Mutating a nanobody against a HicB family antitoxin

The target was the HicB family antitoxin of a toxin-antitoxin system from an Erysipelotrichaceae bacterium.

Target sequence: MNYPMRLYTVETVEGPEWIAEFVDIFGCVGGGNTAKGALEDALINLEYYLGFVKERGEDIPQPSDYNECNGKIALRLPKSMHRRLLKLSEDEGKSLNQLILDSFERKMGGNE

Starting nanobody, numbered sequentially rather than by an antibody scheme: EVQLVESGGGLVQAGGSLRLSCVASGITVDKYSLAWYRQPPGNERDWVATIAYSITRYADSVKGRFTVSRDNAKNTLYLQMNSLEPEDTATYYCWDFRGGIWGQGTLVTVSS

Here is the predicted structure of the unmutated complex.
């Protein structure tokens, strides 16, 4: 099970420092001079934290978005692709949502 | 061998301030993710604040009142607690994520 993580840099006098922190596990933060190092530090810290939670007999926290699919996604498109989809939507009489769903179904092999 | 020793706890009236110390040995406070937790009487141990590399994070219940800091020369982690409330009564623990090590705790009692 994967917990959502934010991975980013903070500027310091010694240059950028990488920070990895878990959205759903408050206070569990890793850091380092590289993104990989910060991630590895955060994962080690998570392991020890979850071990502590288990030792106390507490429930393991669930990732906030892992088991809840509501059928919505945020999609960012290049401007040129957006214009092409708008034109295709007009030409075919289908909404952008329908056109995108048709494309996903082909990619996922949803036909017989 | 890693050791963490908390001190500075005591009895204080509501609205007062205390500064807790956590002296580390066997690790350096500038290279590790270190945290303060607290355990109110008869309750579970709750996260209070984390200092990791160049960032700090706080539980919502203490934001604006508590400040975590460190002194690398003394290898010491601090928790400055201002505007104390009776709900802050707890045993406060220092936690080293990398080693999975707790200190022995220091008791803070906030009277009405």
């Amino acid at each position: 099970m994967n917990y959502p993580m934010r991975l980013y840099t903070v500027e310091t006098v010694e240059g950028p420092e990488w920070i990895a922190e878990f959205v759903d596990i408050f206070g569990c933060v890793g850091g380092g001079n590289t993104a990989k190092g910060a991630l590895e530090d955060a994962l080690i810290n998570l392991e020890y934290y979850l071990g502590f939670v288990k030792e106390r007999g507490e429930d393991i926290p669930q990732p906030s978005d892992y088991n809840e699919c509501n059928g919505k996604i945020a999609l960012r498109l290049p401007k040129s692709m957006h214009r092409r989809l708008l034109k295709l939507s007009e030409d075919e009489g289908k909404s952008l949502n329908q056109l995108i769903l048709d494309s996903f179904e082909r990619k996922m092999g949803g036909n017989e | 061998e890693v050791q963490l020793v908390e001190s500075g706890g005591g009895l204080v009236q509501a609205g007062g301030s205390l500064r807790l110390s956590c002296v580390a040995s066997g690790i350096t406070v500038d290279k590790y993710s270190l945290a303060w937790y607290r355990q109110p009487p008869g309750n579970e141990r709750d996260w209070v604040a984390t200092i990791a590399y160049s960032i700090t994070r706080y539980a919502d219940s203490v934001k604006g009142r508590f400040t975590v800091s460190r002194d690398n020369a003394k290898n010491t982690l601090y928790l400055q607690m201002n505007s104390l409330e009776p709900e802050d009564t707890a045993t406060y623990y220092c936690w080293d994520f990398r080693g999975g090590i707790w200190g022995q705790g220091t008791l803070v009692t906030v009277s009405s």

All structures, and every gain, loss or retention of binding, were computed rather than measured.

1. The first candidate, F97L/G99Y in the binder's CDR3, left predicted affinity about the same. F97 had rested against target C28, N45 and Y49, and the smaller leucine no longer reached C28. Y99 found no lasting partner. Elsewhere, binder S33 lost its hydrogen bonds while binder Y53 gained one to target D41, so losses and gains may have cancelled. The starting design remained the reference.

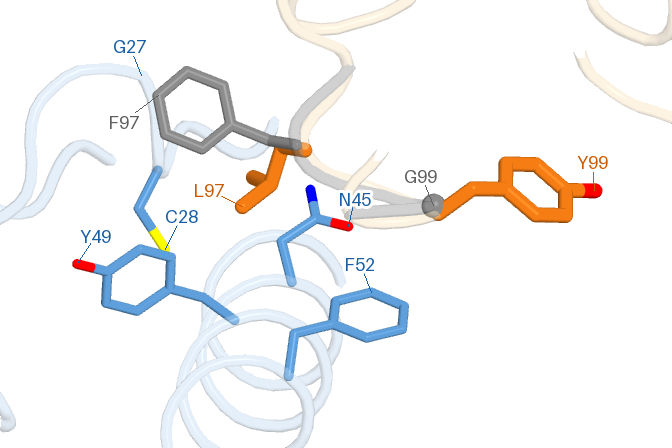
F97L/G99Y near target G27, C28, N45, Y49 and F52, with the old binder laid onto the new pose, old side chains in gray, new ones in orange and target residues in blue. Only one of the repeated predictions is pictured each time, with dashes for its possible hydrogen bonds; the text goes by what most predictions agree on, which may be fewer bonds.

2. With F97I alone, predicted affinity was essentially unchanged, and the mutation was not kept. Isoleucine met target C28, N45 and Y49, as phenylalanine had. Binder S33 exchanged its hydrogen bonds to target V29 and N45 for one to the G27 backbone. An aliphatic side chain could apparently cover this patch about as well as a phenyl ring.

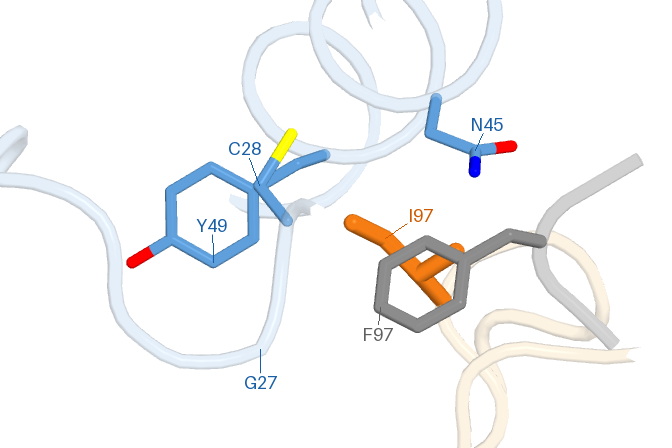
F97I beside target G27, C28, N45 and Y49.

3. Y53D/I55L, in CDR2, made predicted affinity fall sharply. In the reference, Y53 lay over target E17, G31 and G32, and I55 against target I19 and V29. The candidate could not be placed reliably, leaving its contacts unknown. Replacing a ring with a carboxylate near E17 was plausibly unfavorable, but the leucine may also have contributed.

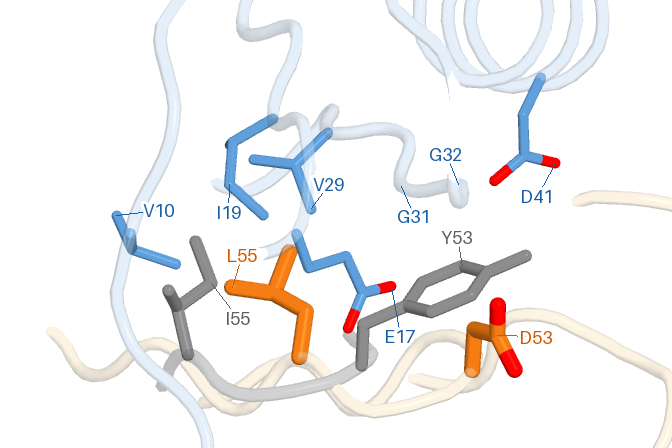
Y53D/I55L with target E17, I19, V29, G31 and G32.

4. G99R increased predicted affinity and became the new reference. The arginine, like the glycine, only grazed target Y48, so its own contacts did not explain the gain. Elsewhere, binder K31 formed a salt bridge with target E17, and binder Y53 a hydrogen bond with target D41. The added positive charge may have suited this acidic target surface.

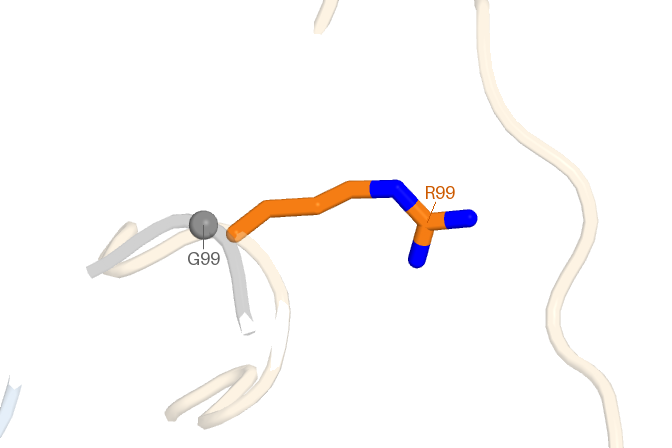
G99R, with the old binder laid onto the new pose and no target residue near enough to draw.

5. The candidate V29I/F97W came out ahead in the prediction. Binder position 29 had no stable contact before or after. W97 kept the phenylalanine's packing against target G27, C28, N45 and Y49 and added a hydrogen bond to the G27 backbone, which an indole can donate and a phenyl ring cannot. Binder W95 also reached target Y49. The contacts suggested a benefit from tryptophan, although neither mutation was tested alone. Both passed into the reference.

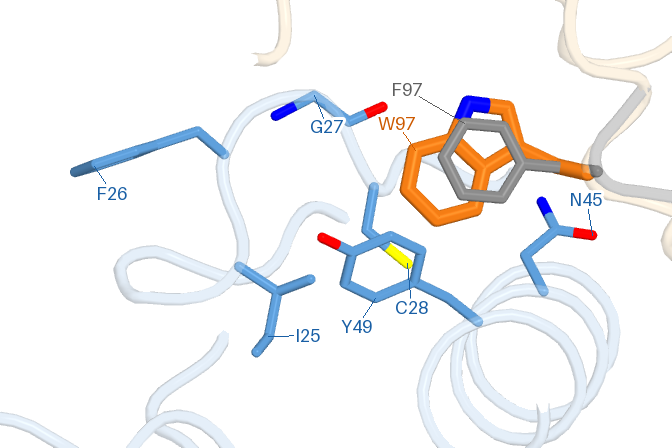
F97W among target I25, F26, G27, C28, N45 and Y49.

6. Y53F made no appreciable difference to predicted affinity, and the reference kept its tyrosine. Phenylalanine preserved the packing against target E17, G30, G31 and D41 but gave up the hydrogen bonds to G31 and D41. The ring therefore seemed to matter more than those bonds, perhaps because glycines leave a strand's backbone open to a flat side chain.

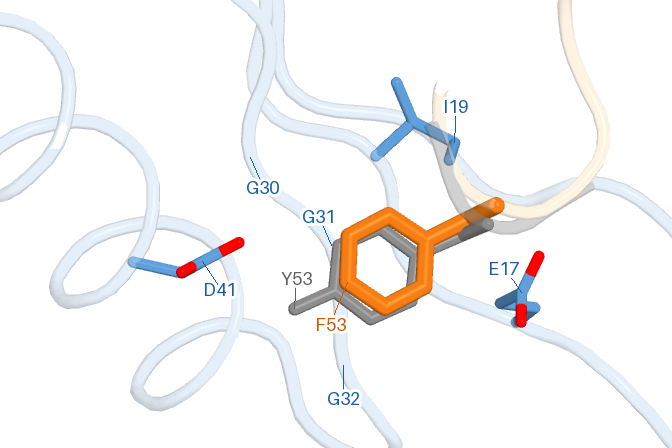
Y53F over target E17, G30, G31, G32 and D41.

7. Predicted affinity decreased with R99D, which was set aside. Both side chains merely brushed target Y48, and no contact changed. As with G99R, a longer-range charge effect was a reasonable inference, since aspartate would be repelled by a surface bearing target E17, E21 and D41.

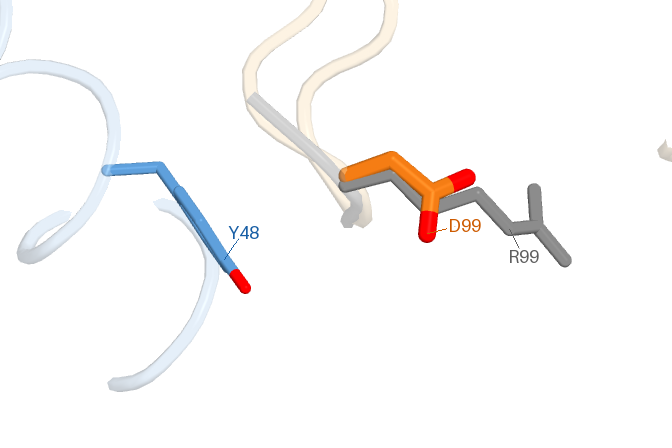
R99D near target Y48.

8. Y53L/I55F came out far behind in the prediction and was dropped. No trustworthy pose emerged from which to read new contacts. The pair removed the flat ring over target G30 and G31 and put a bulkier residue at the position facing target I19 and V29. Either change could have spoiled the fit.

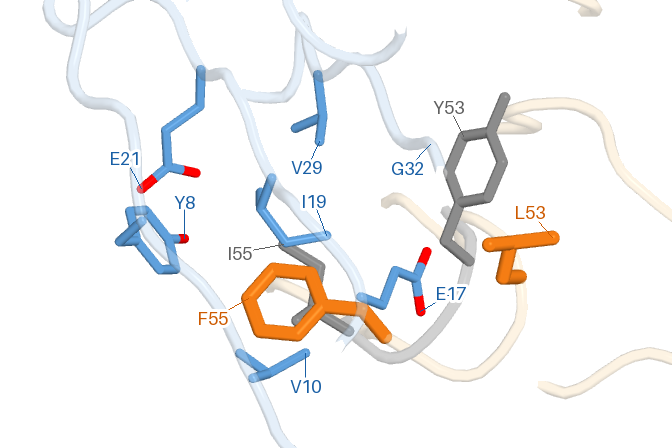
Y53L/I55F with target Y8, V10, E17, I19, E21, V29 and G32.

9. For the single mutation I55Y, predicted affinity was much lower, so isoleucine stayed. Tyrosine still touched target I19 and V29 and even added hydrogen bonds to target Y8 and E21. However, binder S54 lost its backbone hydrogen bond to target E17, and binder Y53 its contact with target G30. The large ring probably displaced its neighbors in CDR2, at a cost the new bonds could not repay.

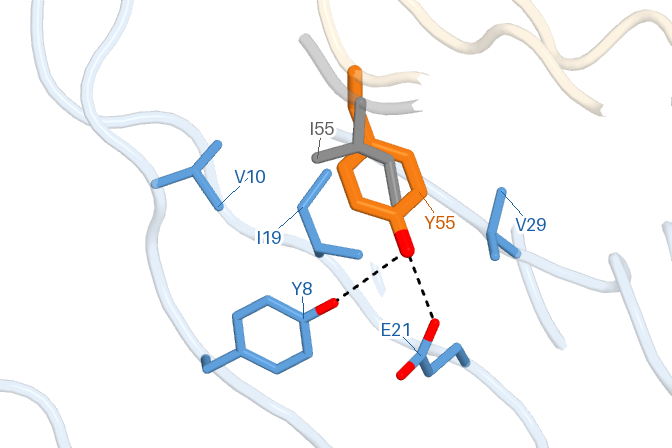
I55Y beside target Y8, V10, I19, E21 and V29.

10. W97T/R99I brought a large decrease in predicted affinity and was rejected. Threonine touched and hydrogen-bonded to target N45 but fell short of G27, C28 and Y49, which tryptophan had covered. Binder Y37 also parted from target Y49, and I99 made no persistent contact. Lost packing was a likely cause, though it could not be separated from the lost charge.

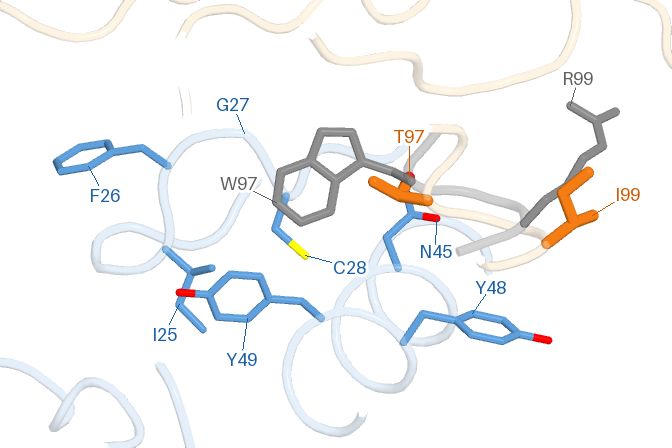
W97T/R99I with target G27, C28, N45, Y48 and Y49.

11. After T50E/Y53K, predicted affinity fell steeply, and the reference stood. T50 had sat against target G27 and hydrogen-bonded to its backbone, while Y53 had covered target G30 and G31. Long, charged side chains may fit poorly so close to backbone, but the modelled complex was too uncertain to show what either did.

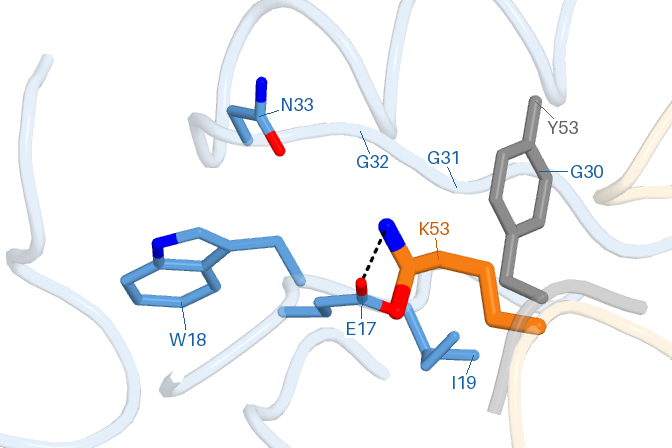
Y53K near target E17, I19, G30, G31 and G32.

12. The pair Y53H/R99L had far lower predicted affinity and was not adopted. Histidine hydrogen-bonded to target E17, D41 and the G31 backbone, yet no longer packed against G30 or D41. L99 remained at the fringe of target Y48. The smaller, more polar ring, the missing positive charge, or both may have been responsible.

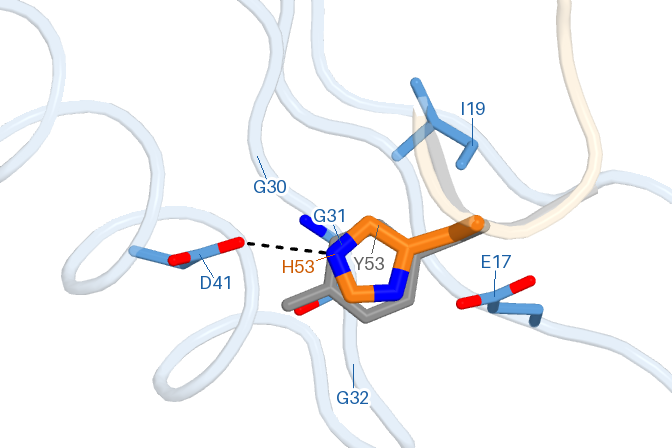
Y53H over target E17, G30, G31, G32 and D41.

13. S33K, in CDR1, lowered predicted affinity greatly, so serine was retained. It had hydrogen-bonded to the backbone of target V29, whereas lysine made only glancing contact with target V29 and N45. Binder W95 also lost its packing against target Y48 and Y49. The site appeared too tight for a long side chain, and positive charge evidently did not help everywhere.

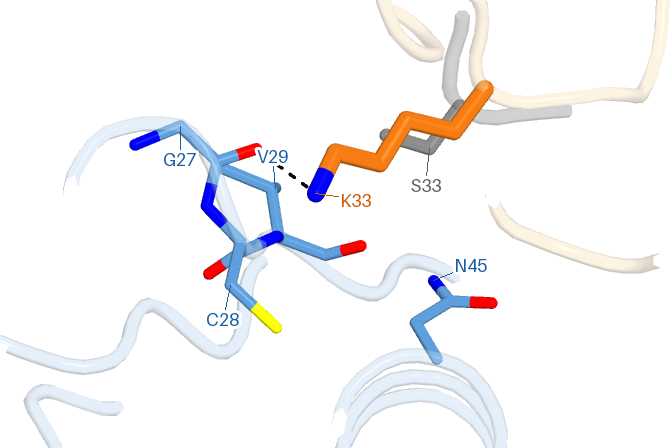
S33K beside target G27, C28, V29 and N45.

14. R57M/R98K came out behind in the prediction and was discarded. R57 had made a hydrogen bond to target Y8 and a salt bridge with target E21, which methionine replaced with simple packing against E21 and G27. Binder A52 also lost touch with target V29. Because K98 preserved the salt bridge to target D41, position 57 was the likelier source of the decrease.

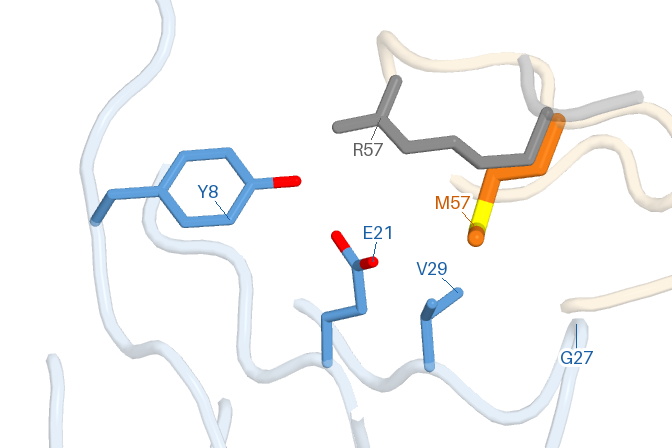
R57M with target Y8, E21, G27 and V29.

15. With S54Y/W97M, predicted affinity decreased by a wide margin, and neither mutation was kept. Y54 leaned on target T12 and E17 but lacked serine's hydrogen bonds to E17. M97 lost both the hydrogen bond to target G27 and the contact with target Y49, which binder Y37 also left. Each mutation traded away specific interactions, so either could account for the result.

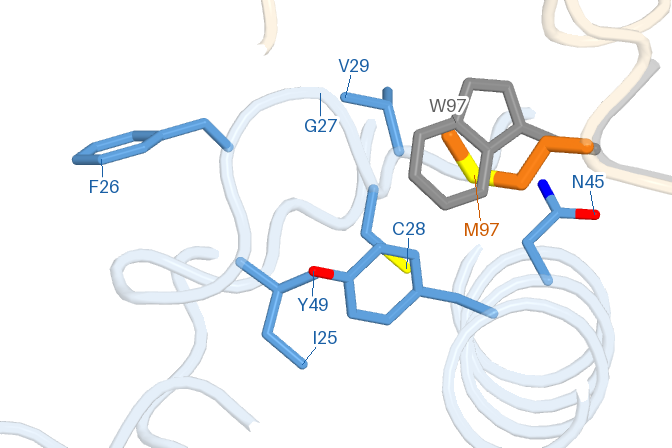
W97M among target F26, G27, C28, V29, N45 and Y49.

16. R57S/R99Y finished far behind the reference in the prediction and did not replace it. Serine was too short to reach target Y8 or E21, and Y99 only skimmed target Y48. Losing the salt bridge probably mattered, and removing two positive charges at once may have deepened the loss.

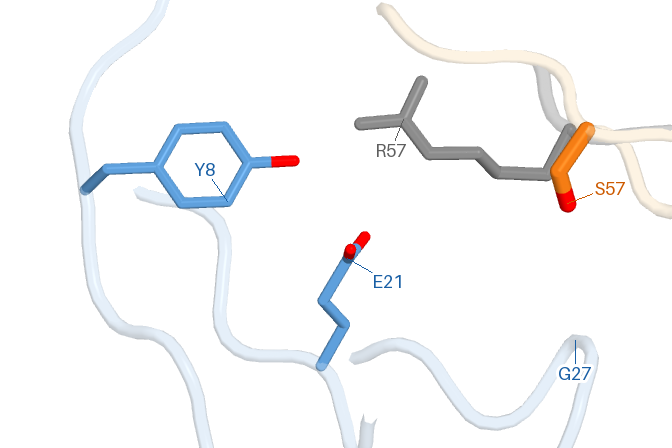
R57S near target Y8, E21 and G27.

17. Predicted affinity was much lower for S54Y/R99I, which was also set aside. Y54 lay against target V10, T12 and E17, again without serine's hydrogen bonds, and binder Y53 shifted from target E17 to I19. I99 scarcely met target Y48. Both candidates containing S54Y had now fared badly, suggesting a need for serine, although each carried a second mutation.

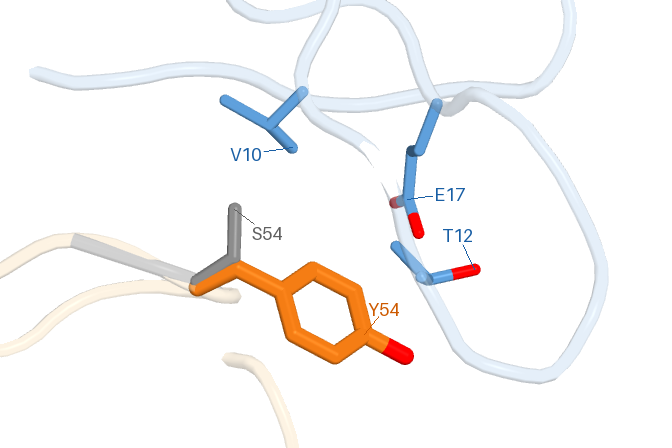
S54Y beside target V10, T12 and E17, with the old binder laid onto the new pose.

18. With Y53F/I55V, predicted affinity rose, and both mutations entered the reference. F53 covered target E17, G30 and G31 without the tyrosine's hydrogen bonds, and binder Y32 took up contact with target D41. V55 kept target I19 but no longer reached V29. Since Y53F alone had been neutral, the gain pointed to I55V, at least alongside F53. The contacts gave no clear reason, though a smaller side chain may have let CDR2 settle more comfortably.

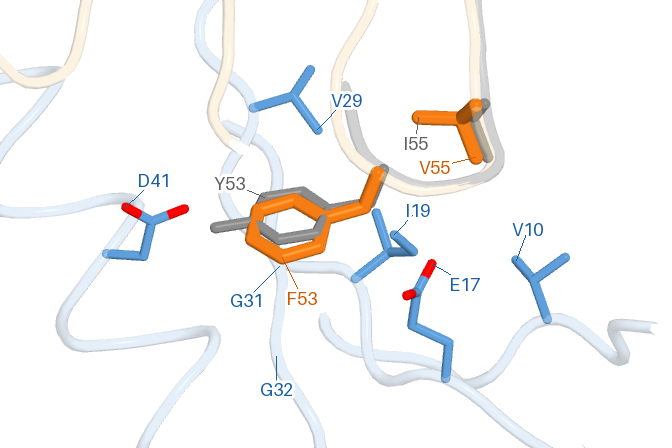
Y53F/I55V with target E17, I19, V29, G31, G32 and D41.

The best design overall was this last candidate, carrying V29I/Y53F/I55V/F97W/G99R. Its predicted affinity was far higher than that of the starting nanobody, and its interface was modelled with moderate confidence.

Final sequence: EVQLVESGGGLVQAGGSLRLSCVASGITIDKYSLAWYRQPPGNERDWVATIAFSVTRYADSVKGRFTVSRDNAKNTLYLQMNSLEPEDTATYYCWDWRRGIWGQGTLVTVSS

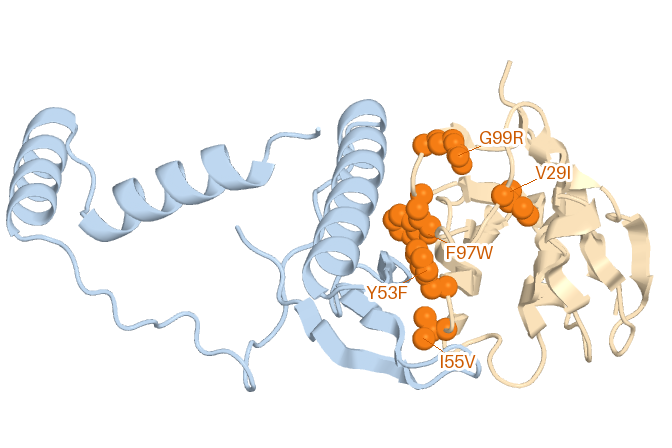
The whole final complex, with the target in pale blue, the binder in pale orange and the side chains that differ from the start as orange spheres.

Against the target's strands, the predictions favored a closely fitting CDR2: phenylalanine or tyrosine at binder position 53 over target G30 and G31, and a compact, beta-branched residue at 55, preferably valine alongside F53, against target I19. Small hydroxyl-bearing residues supplied hydrogen bonds, from binder S33 to target V29 and N45, from T50 to target G27, and from S54 to target E17. Of these, only S33 was tested alone.

Toward the target's helix and neighboring loop, the favored design placed tryptophan at binder position 97, spanning target G27, C28, N45 and Y49. Binder W47, W95 and W102, never varied, added packing against the target's aromatic residues. Basic binder residues met acidic ones on the target, K31 with E17, R57 with E21 and R98 with D41, and arginine was preferred at 99 despite making little contact.

The predictions argued most directly against lysine at binder position 33, tyrosine at 55 and aspartate at 99. Paired mutations also cautioned against losing the six-membered ring at 53, enlarging 50 or 54, removing R57 or shrinking W97. Extra hydrogen bonds were no assurance of higher predicted affinity when the surrounding fit suffered.